# Side-chain choices in a nanobody against an SRPBCC family protein

The target is an SRPBCC family protein from Comamonadaceae.

Target sequence: MFTVSCVEDMRCSPLAAFGYAGDYANDSAWRRGVLSMAYESGGPVAPGARTREIFRVMGLRTVILAEVTDYTPGRTAFRTVSGPVRCDGSREFCAGPLGTRFTYTLNVRDTGPFRPLEPLISFLLARQVPADLRRLKLRLEAGL

Starting nanobody, numbered sequentially along the chain: EVQLVESGGGLVQAGGSLRLSCVASGITFRYYEMAWYRQPPGNERDWVATIRPYSTYYADSVKGRFTVSRDNAKNTLYLQMNSLEPEDTATYYCWDNVGQIWGQGTLVTVSS

Backbone model:
């Protein structure tokens, strides 16, 4: 198991950043490899709400089901329910030097059959996550 | 303390339109998730529509007829209801998902 944590400072208010990047339905716009992301229910988000993500890695399409475990102003968290690996994570949006300090945390709990590749997976995610956050930053700052 | 006050309900004929308002007091609710629910006579509350800062969602029964919106400067949530049907008769409630707060409701009656 391992953790990837990344901080990105963005020129927008924390609640504006939370409104966009705290809504998992927007993930396909800034997380590379996400082909689609949608809530399985139409009601207001609460702990227990589920998302269905279609993710592509190395040409393979994978369905990931997750459950929201926390949803409050400026913070959301999730855990996987179904998918190739077991993860949980959080997104926190606080006041920062440019307006918002966004903290993105991903905890990889079990890589299952890929455990021998865990050091490589950790290395690749440590590069991918900052790139995704940079893309998010550019999108939010462009929509001033 | 946050309070939600709905208004704009009334009697309308089928095919008509109404706009409901929900005014929040005690706190600014911009960038929050808000929703509309309705409770038909003798039934449980049903979800109608959800608004987030950059997205909206609707129950299948109202999709294309109802539009949820907000004016953050006025702390006001709106529900525009068009092409009303007798089945839309209900008490409509505003819901603040972050504060877990209901409004008092406004009655909409659609006559055939």
């Amino acid at each position: 198991m391992f953790t990837v944590s990344c901080v990105e400072d963005m020129r927008c208010s924390p609640l504006a950043a939370f409104g966009y990047a705290g809504d998992y339905a927007n993930d396909s716009a800034w997380r590379r490899g996400v082909l689609s992301m949608a809530y399985e229910s139409g009601g207001p988000v609460a702990p227990g709400a589920r998302t269905r993500e279609i993710f592509r890695v190395m040409g393979l399409r994978t369905v990931i089901l997750a459950e929201v475990t926390d949803y409050t102003p400026g913070r959301t968290a999730f855990r996987t329910v179904s998918g190739p690996v077991r993860c949980d994570g959080s997104r926190e949006f606080c006041a920062g030097p440019l307006g918002t300090r966004f903290t993105y945390t991903l905890n990889v709990r079990d890589t299952g059959p890929f455990r021998p590749l865990e050091p490589l997976i950790s290395f690749l995610l440590a590069r991918q996550v900052p790139a995704d956050l940079r893309r998010l930053k550019l999108r939010l700052e462009a929509g001033l | 303390e946050v309070q939600l006050v709905e208004s704009g309900g009334g009697l309308v004929q089928a095919g008509g339109s109404l706009r409901l308002s929900c005014v929040a007091s005690g706190i600014t609710f911009r960038y929050y998730e808000m929703a509309w629910y309705r409770q038909p006579p003798g039934n449980e509350r049903d979800w109608v529509a959800t608004i987030r800062p950059y997205s909206t969602y609707y129950a299948d029964s109202v999709k294309g007829r109802f539009t949820v919106s907000r004016d953050n400067a006025k702390n006001t949530l709106y529900l525009q209801m068009n092409s009303l049907e007798p089945e839309d008769t209900a008490t409509y409630y505003c819901w603040d998902n972050v504060g877990q707060i209901w409004g008092q409701g406004t009655l909409v009656t659609v006559s055939s």

Every structure described here, and every gain, loss or tie, is a computational estimate rather than a measurement.

## The CDR2 and CDR1 loops

Problem 1. What does R52Y, in the binder's CDR2, do to the starting design?

Solution. The modelled interface deteriorates sharply. R52 lies against target Y39, whereas the tyrosine variant cannot be placed reliably on the target. A rigid, neutral ring may be a poor substitute for arginine's flexible reach and positive charge. The starting design remains the parent sequence, the best so far and the basis for the next round.

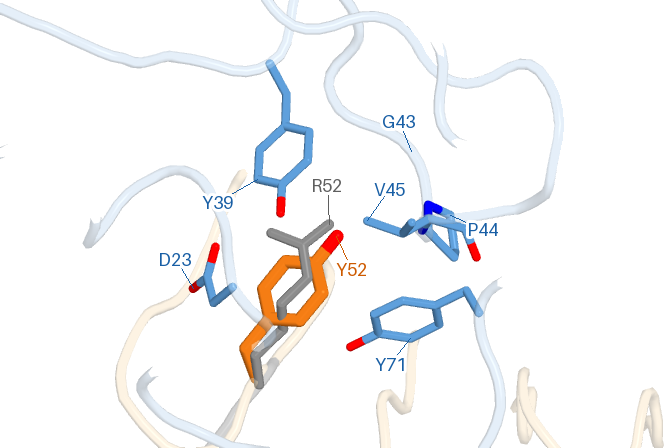
R52Y near target D23 and Y39, with the variant laid onto the earlier pose, the old side chain gray, the new one orange and target residues blue. Throughout, dashed lines are the polar contacts of just the one model drawn; a bond that most other predictions lack is treated as absent in the text.

Problem 2. How does the triple CDR1 replacement Y31F/Y32F/E33P fare?

Solution. It is a better predicted binder and becomes the parent sequence. Binder residue 31 moves from target L15 and A16 to G143 and L144, while residue 32 keeps L15 and adds A16 and G19. E33 gives up target P44 and a hydrogen bond to the V45 backbone, and P33 only grazes G19 and D23. Binder R30 gains a hydrogen bond to the G143 backbone. A less polar loop plausibly suits these nonpolar surfaces, but no single replacement can take the credit.

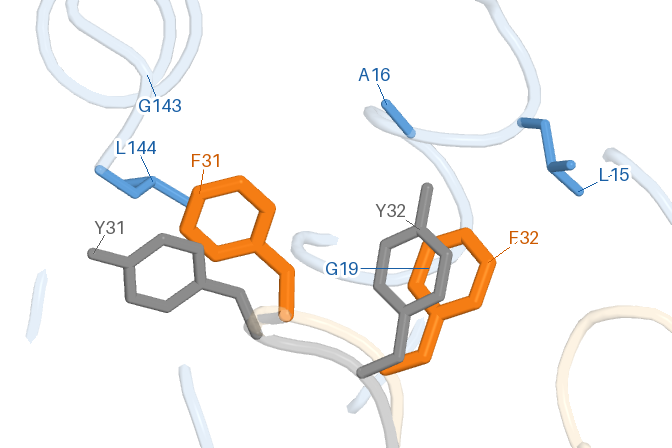
Y31F and Y32F beside target L15, A16, G19, G143 and L144, with the old binder laid onto the new pose.

Problem 3. What follows from F32L in CDR1?

Solution. The calculation disfavors it, so F32 stays. The phenylalanine covers target L15, A16 and G19, but leucine retains only G19. Both are hydrophobic, which suggests that the ring's breadth matters on this helix.

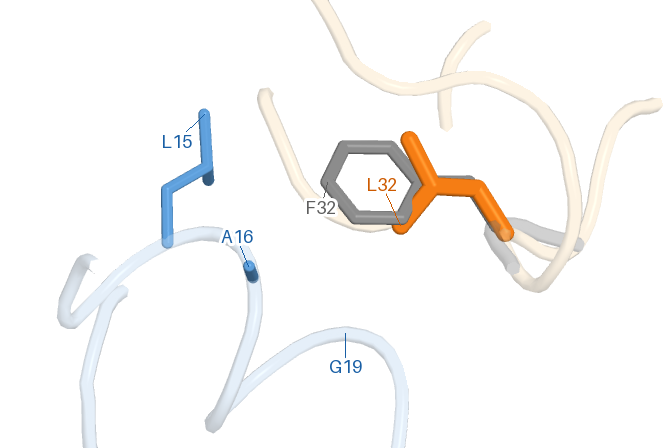
F32L beside target L15, A16 and G19.

## CDR3 and CDR1

Problem 4. How does Q100K, in CDR3, compare with the parent sequence?

Solution. It is inferior by the score and is dropped. Binder Q100 has no persistent contact with the target, and the lysine variant yields no dependable pose. The added charge might be responsible, but the contacts offer no explanation.

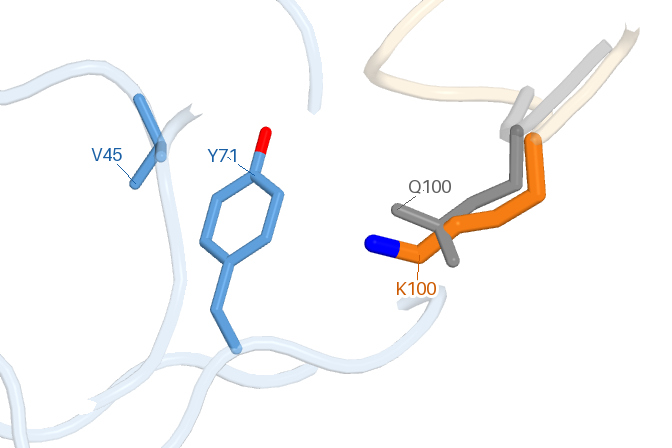
Q100K with target V45 and Y71.

Problem 5. What happens with G99L, one position earlier in CDR3?

Solution. The modelled interface improves, and L99 joins the parent sequence. Glycine makes no lasting contact, while leucine reaches target L15, which binder F32 also touches. Burying more of this hydrophobic side chain is a likely source of the gain.

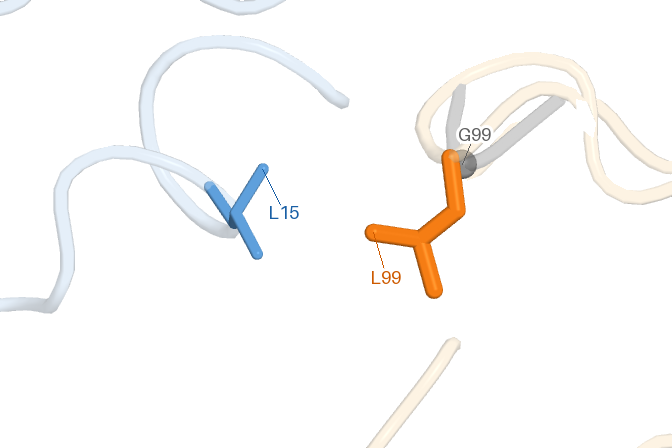
G99L beside target L15.

Problem 6. What is the effect of R30K in CDR1?

Solution. The score is essentially unchanged, and R30 is retained. Lysine makes the same hydrogen bond as arginine to the backbone of target G143, and binder F31 picks up target A16. Either long, positive donor appears to serve here.

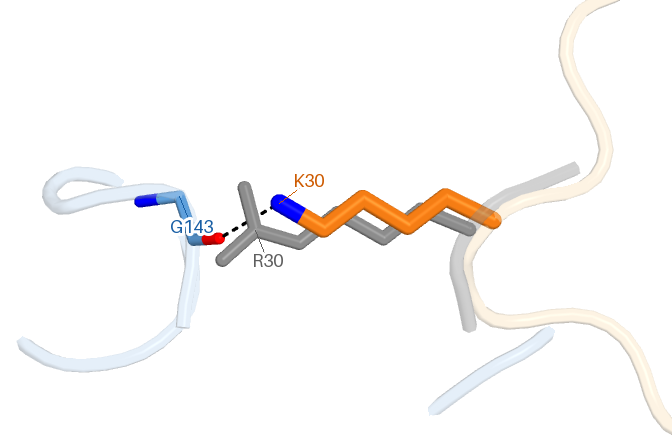
R30K beside target G143.

Problem 7. How does the design respond to F32H in CDR1?

Solution. It becomes a poorer predicted binder, so phenylalanine stays. F32 now rests on target L15 and G19, which histidine merely brushes. Histidine is aromatic but smaller and more polar. Taken with round 3, this points to a preference for a broad, nonpolar ring.

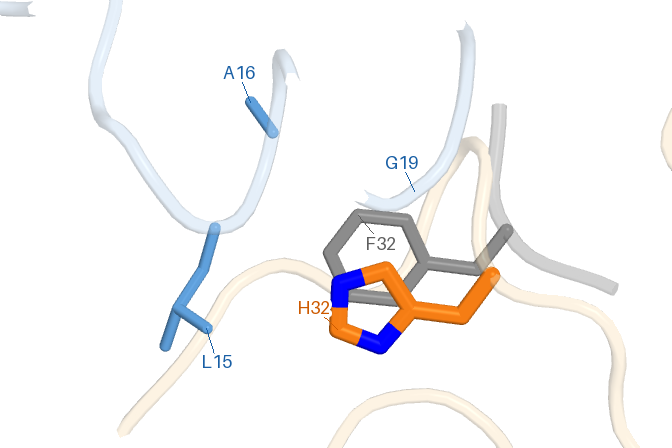
F32H beside target L15, A16 and G19.

Problem 8. What does P33S do in the same loop?

Solution. This replacement is expected to reduce affinity and is not kept. Proline lightly touches target G19 and D23, and serine keeps only a faint contact with D23. With so little contact at stake, proline's contribution may lie in restraining the loop's backbone.

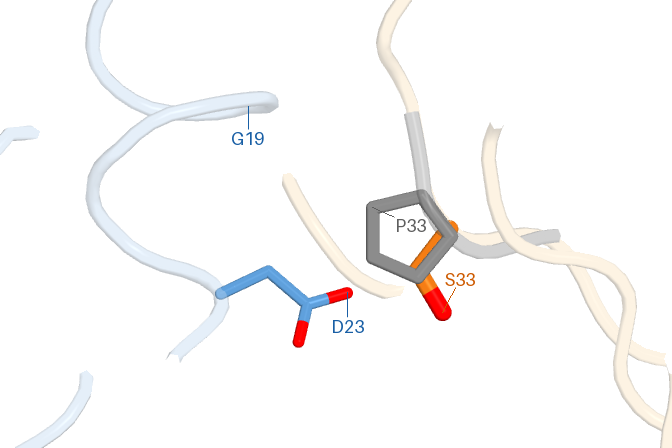
P33S near target G19 and D23.

Problem 9. How does V98L, in CDR3, fare?

Solution. It is far inferior by the score, and valine remains. In the parent sequence, V98 sits against target F18 and G19; with leucine, the model finds no trustworthy arrangement of the complex. Leucine is longer and branches farther from the backbone, so it may not fit this space.

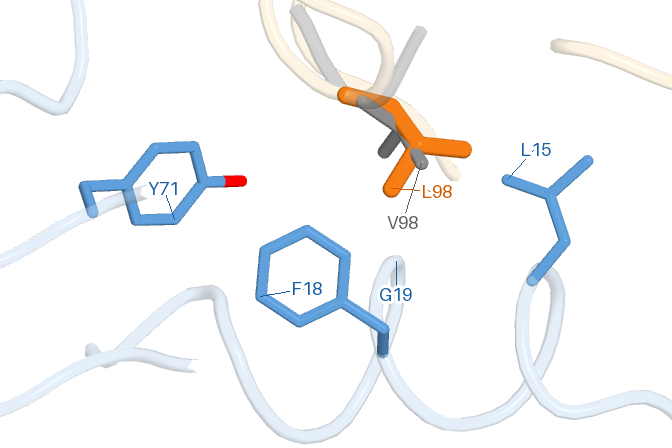
V98L among target L15, F18, G19 and Y71.

Problem 10. What comes of T28S in CDR1?

Solution. The calculation favors it, and S28 is carried forward. Neither threonine nor serine keeps up a contact with the target, so the contacts do not account for the gain. Removing a methyl group could affect the loop's shape, but that is conjecture.

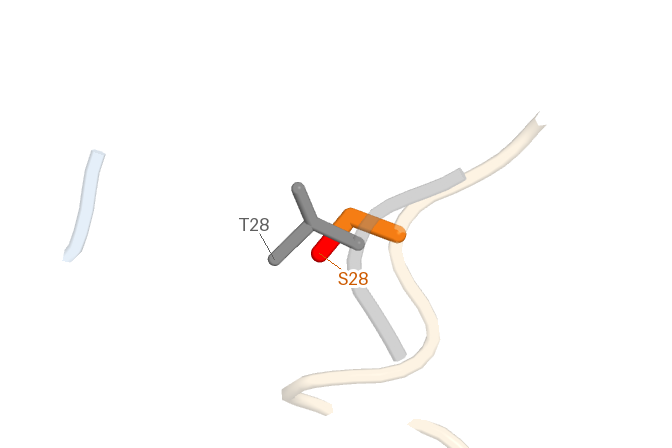
T28S, with no target residue close enough to be drawn.

## CDR2 and the other loops

Problem 11. How does Y57D, in CDR2, compare with the parent sequence?

Solution. It is expected to enhance affinity and becomes the new parent sequence. Y57 touches target G42, whereas aspartate has no regular partner. Binder F31 trades its packing against target Y20 and L140 for a backbone-to-backbone hydrogen bond with Y20. Binder P33 settles against target D23, binder A35 meets target P44, and binder T50 loses its hydrogen bond to the G42 backbone. The benefit therefore seems indirect, perhaps a small reseating of the nanobody.

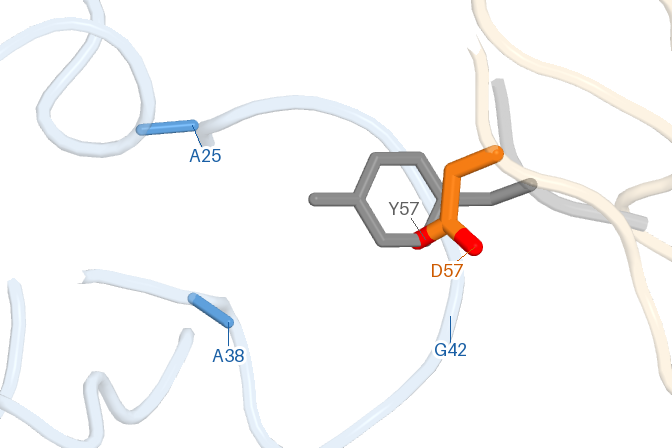
Y57D with target A25, A38 and G42.

Problem 12. What is the result of P33H in CDR1?

Solution. The modelled interface deteriorates greatly, and proline stays. P33 now fits against target G19 and D23, while histidine only skims these and V45. Binder F31 loses its backbone hydrogen bond with target Y20, and binder A35 loses target P44. New contacts from binder F31, W47 and N97, to target L140, G42 and V45 respectively, do not compensate. Since the small serine also does worse, proline's compact rigidity is probably what helps.

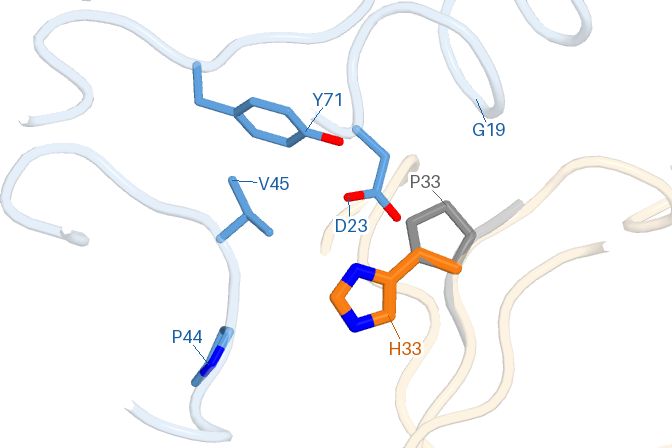
P33H among target G19, D23, P44, V45 and Y71.

Problem 13. How does F32L/Y54E/D57N, spanning CDR1 and CDR2, fare?

Solution. The calculation finds it about equal to the parent sequence, which is retained. F32's contact with target L15 gives way to glancing contacts with L15, A16 and G19. Binder residue 54 leaves target L144, lies against Y20 and A29, and forms a hydrogen bond to Y20 and a salt bridge with R139. N57 touches target G42. Binder F31 and V98 gain target L140 and L15 respectively, while binder A35 loses P44. The glutamate's polar contacts may offset the cost of F32L seen in round 3, but this round cannot separate the replacements.

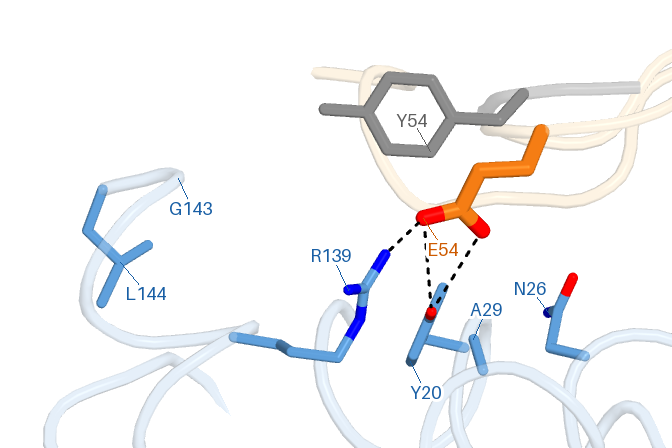
Y54E with target Y20, N26, A29, R139, G143 and L144.

Problem 14. What does R52D do in CDR2?

Solution. The variant is a much poorer predicted binder and is set aside. R52 now lies against target D23, A25 and Y39 and forms a salt bridge with D23. With aspartate, no reliable pose emerges. A negative charge would likely repel D23, and the neutral tyrosine of round 1 also does badly, so both charge and reach appear important.

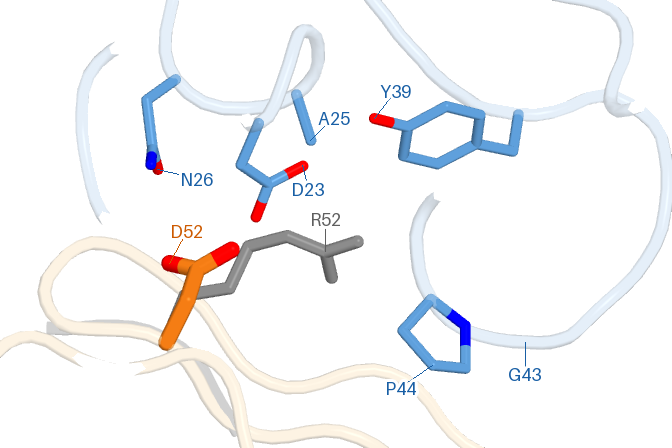
R52D near target D23, A25 and Y39, with the variant laid onto the earlier pose.

Problem 15. What follows from V98A in CDR3?

Solution. The calculation strongly disfavors it, so V98 stays. Valine touches target F18, while alanine holds no consistent contact. CDR1 shifts too: binder F31 loses target G143 and the Y20 hydrogen bond but gains L15, binder F32 gains F18, and binder P33 exchanges G19 for P44. With both leucine and alanine doing badly, valine seems to be a closely fitted support for the pose.

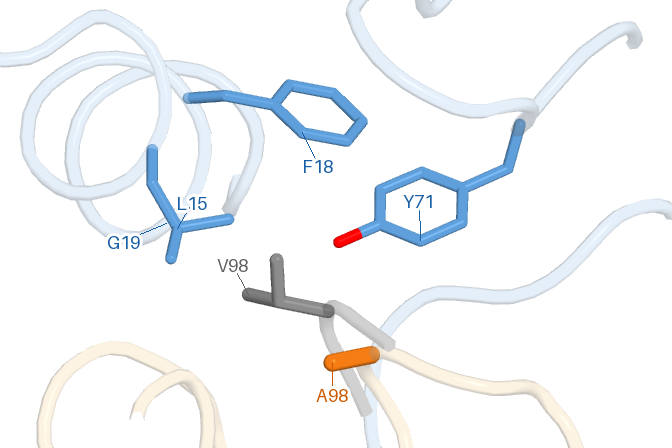
V98A among target L15, F18, G19 and Y71.

Problem 16. How does the design respond to Y54V in CDR2?

Solution. Predicted binding is about the same, and Y54 is kept. Tyrosine touches target L144 and hydrogen-bonds to its backbone, whereas valine meets target N26. Binder F31 gains target Y20 and L140 but loses A16, and binder W95 takes over from A35 at target P44. These exchanges apparently balance, suggesting that position 54 is tolerant.

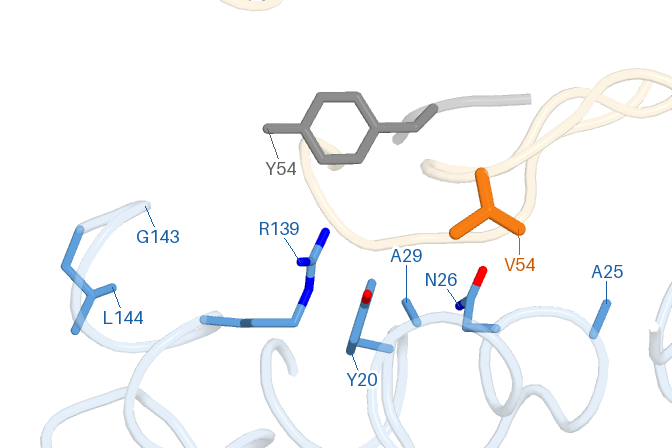
Y54V with target Y20, N26, R139 and L144.

## The whole interface

The best design comes from round 11 and carries T28S/Y31F/Y32F/E33P/Y57D/G99L. It is far superior to the starting design by the score, and its interface is predicted with confidence.

Final sequence: EVQLVESGGGLVQAGGSLRLSCVASGISFRFFPMAWYRQPPGNERDWVATIRPYSTDYADSVKGRFTVSRDNAKNTLYLQMNSLEPEDTATYYCWDNVLQIWGQGTLVTVSS

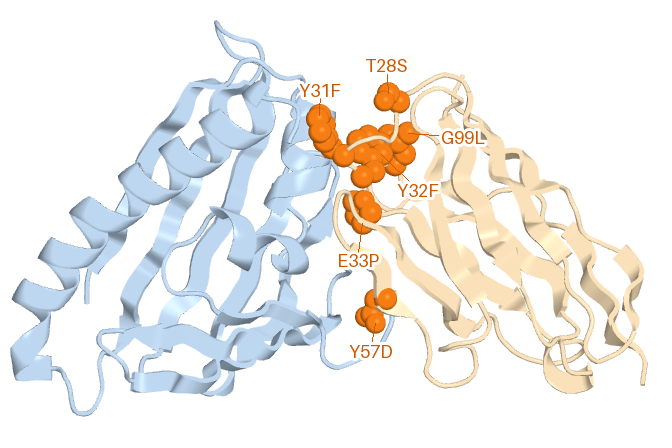
The final complex, with the target pale blue, the binder pale orange and side chains that differ from the start as orange spheres.

The predictions favor nonpolar cover for the target helix bearing L15, F18 and G19: a broad ring at binder position 32, leucine at 99, a valine-sized side chain at 98 and proline at 33. They also favor arginine at 52, paired with target D23 and lying against Y39.

At the target's C-terminus, binder F31 meets G143 and L144 while its backbone bonds to Y20, and either arginine or lysine at 30 can bond to G143. Binder A35, Y37, W47, T50 and N97 cover the target's G42 to V45 stretch, though replacements there are untested. Position 54 tolerates variation, and S28 and D57 are favored without direct contact.

The calculations argue against tyrosine or aspartate at 52, leucine or alanine at 98, serine or histidine at 33, histidine or a lone leucine replacement at 32, and lysine at 100.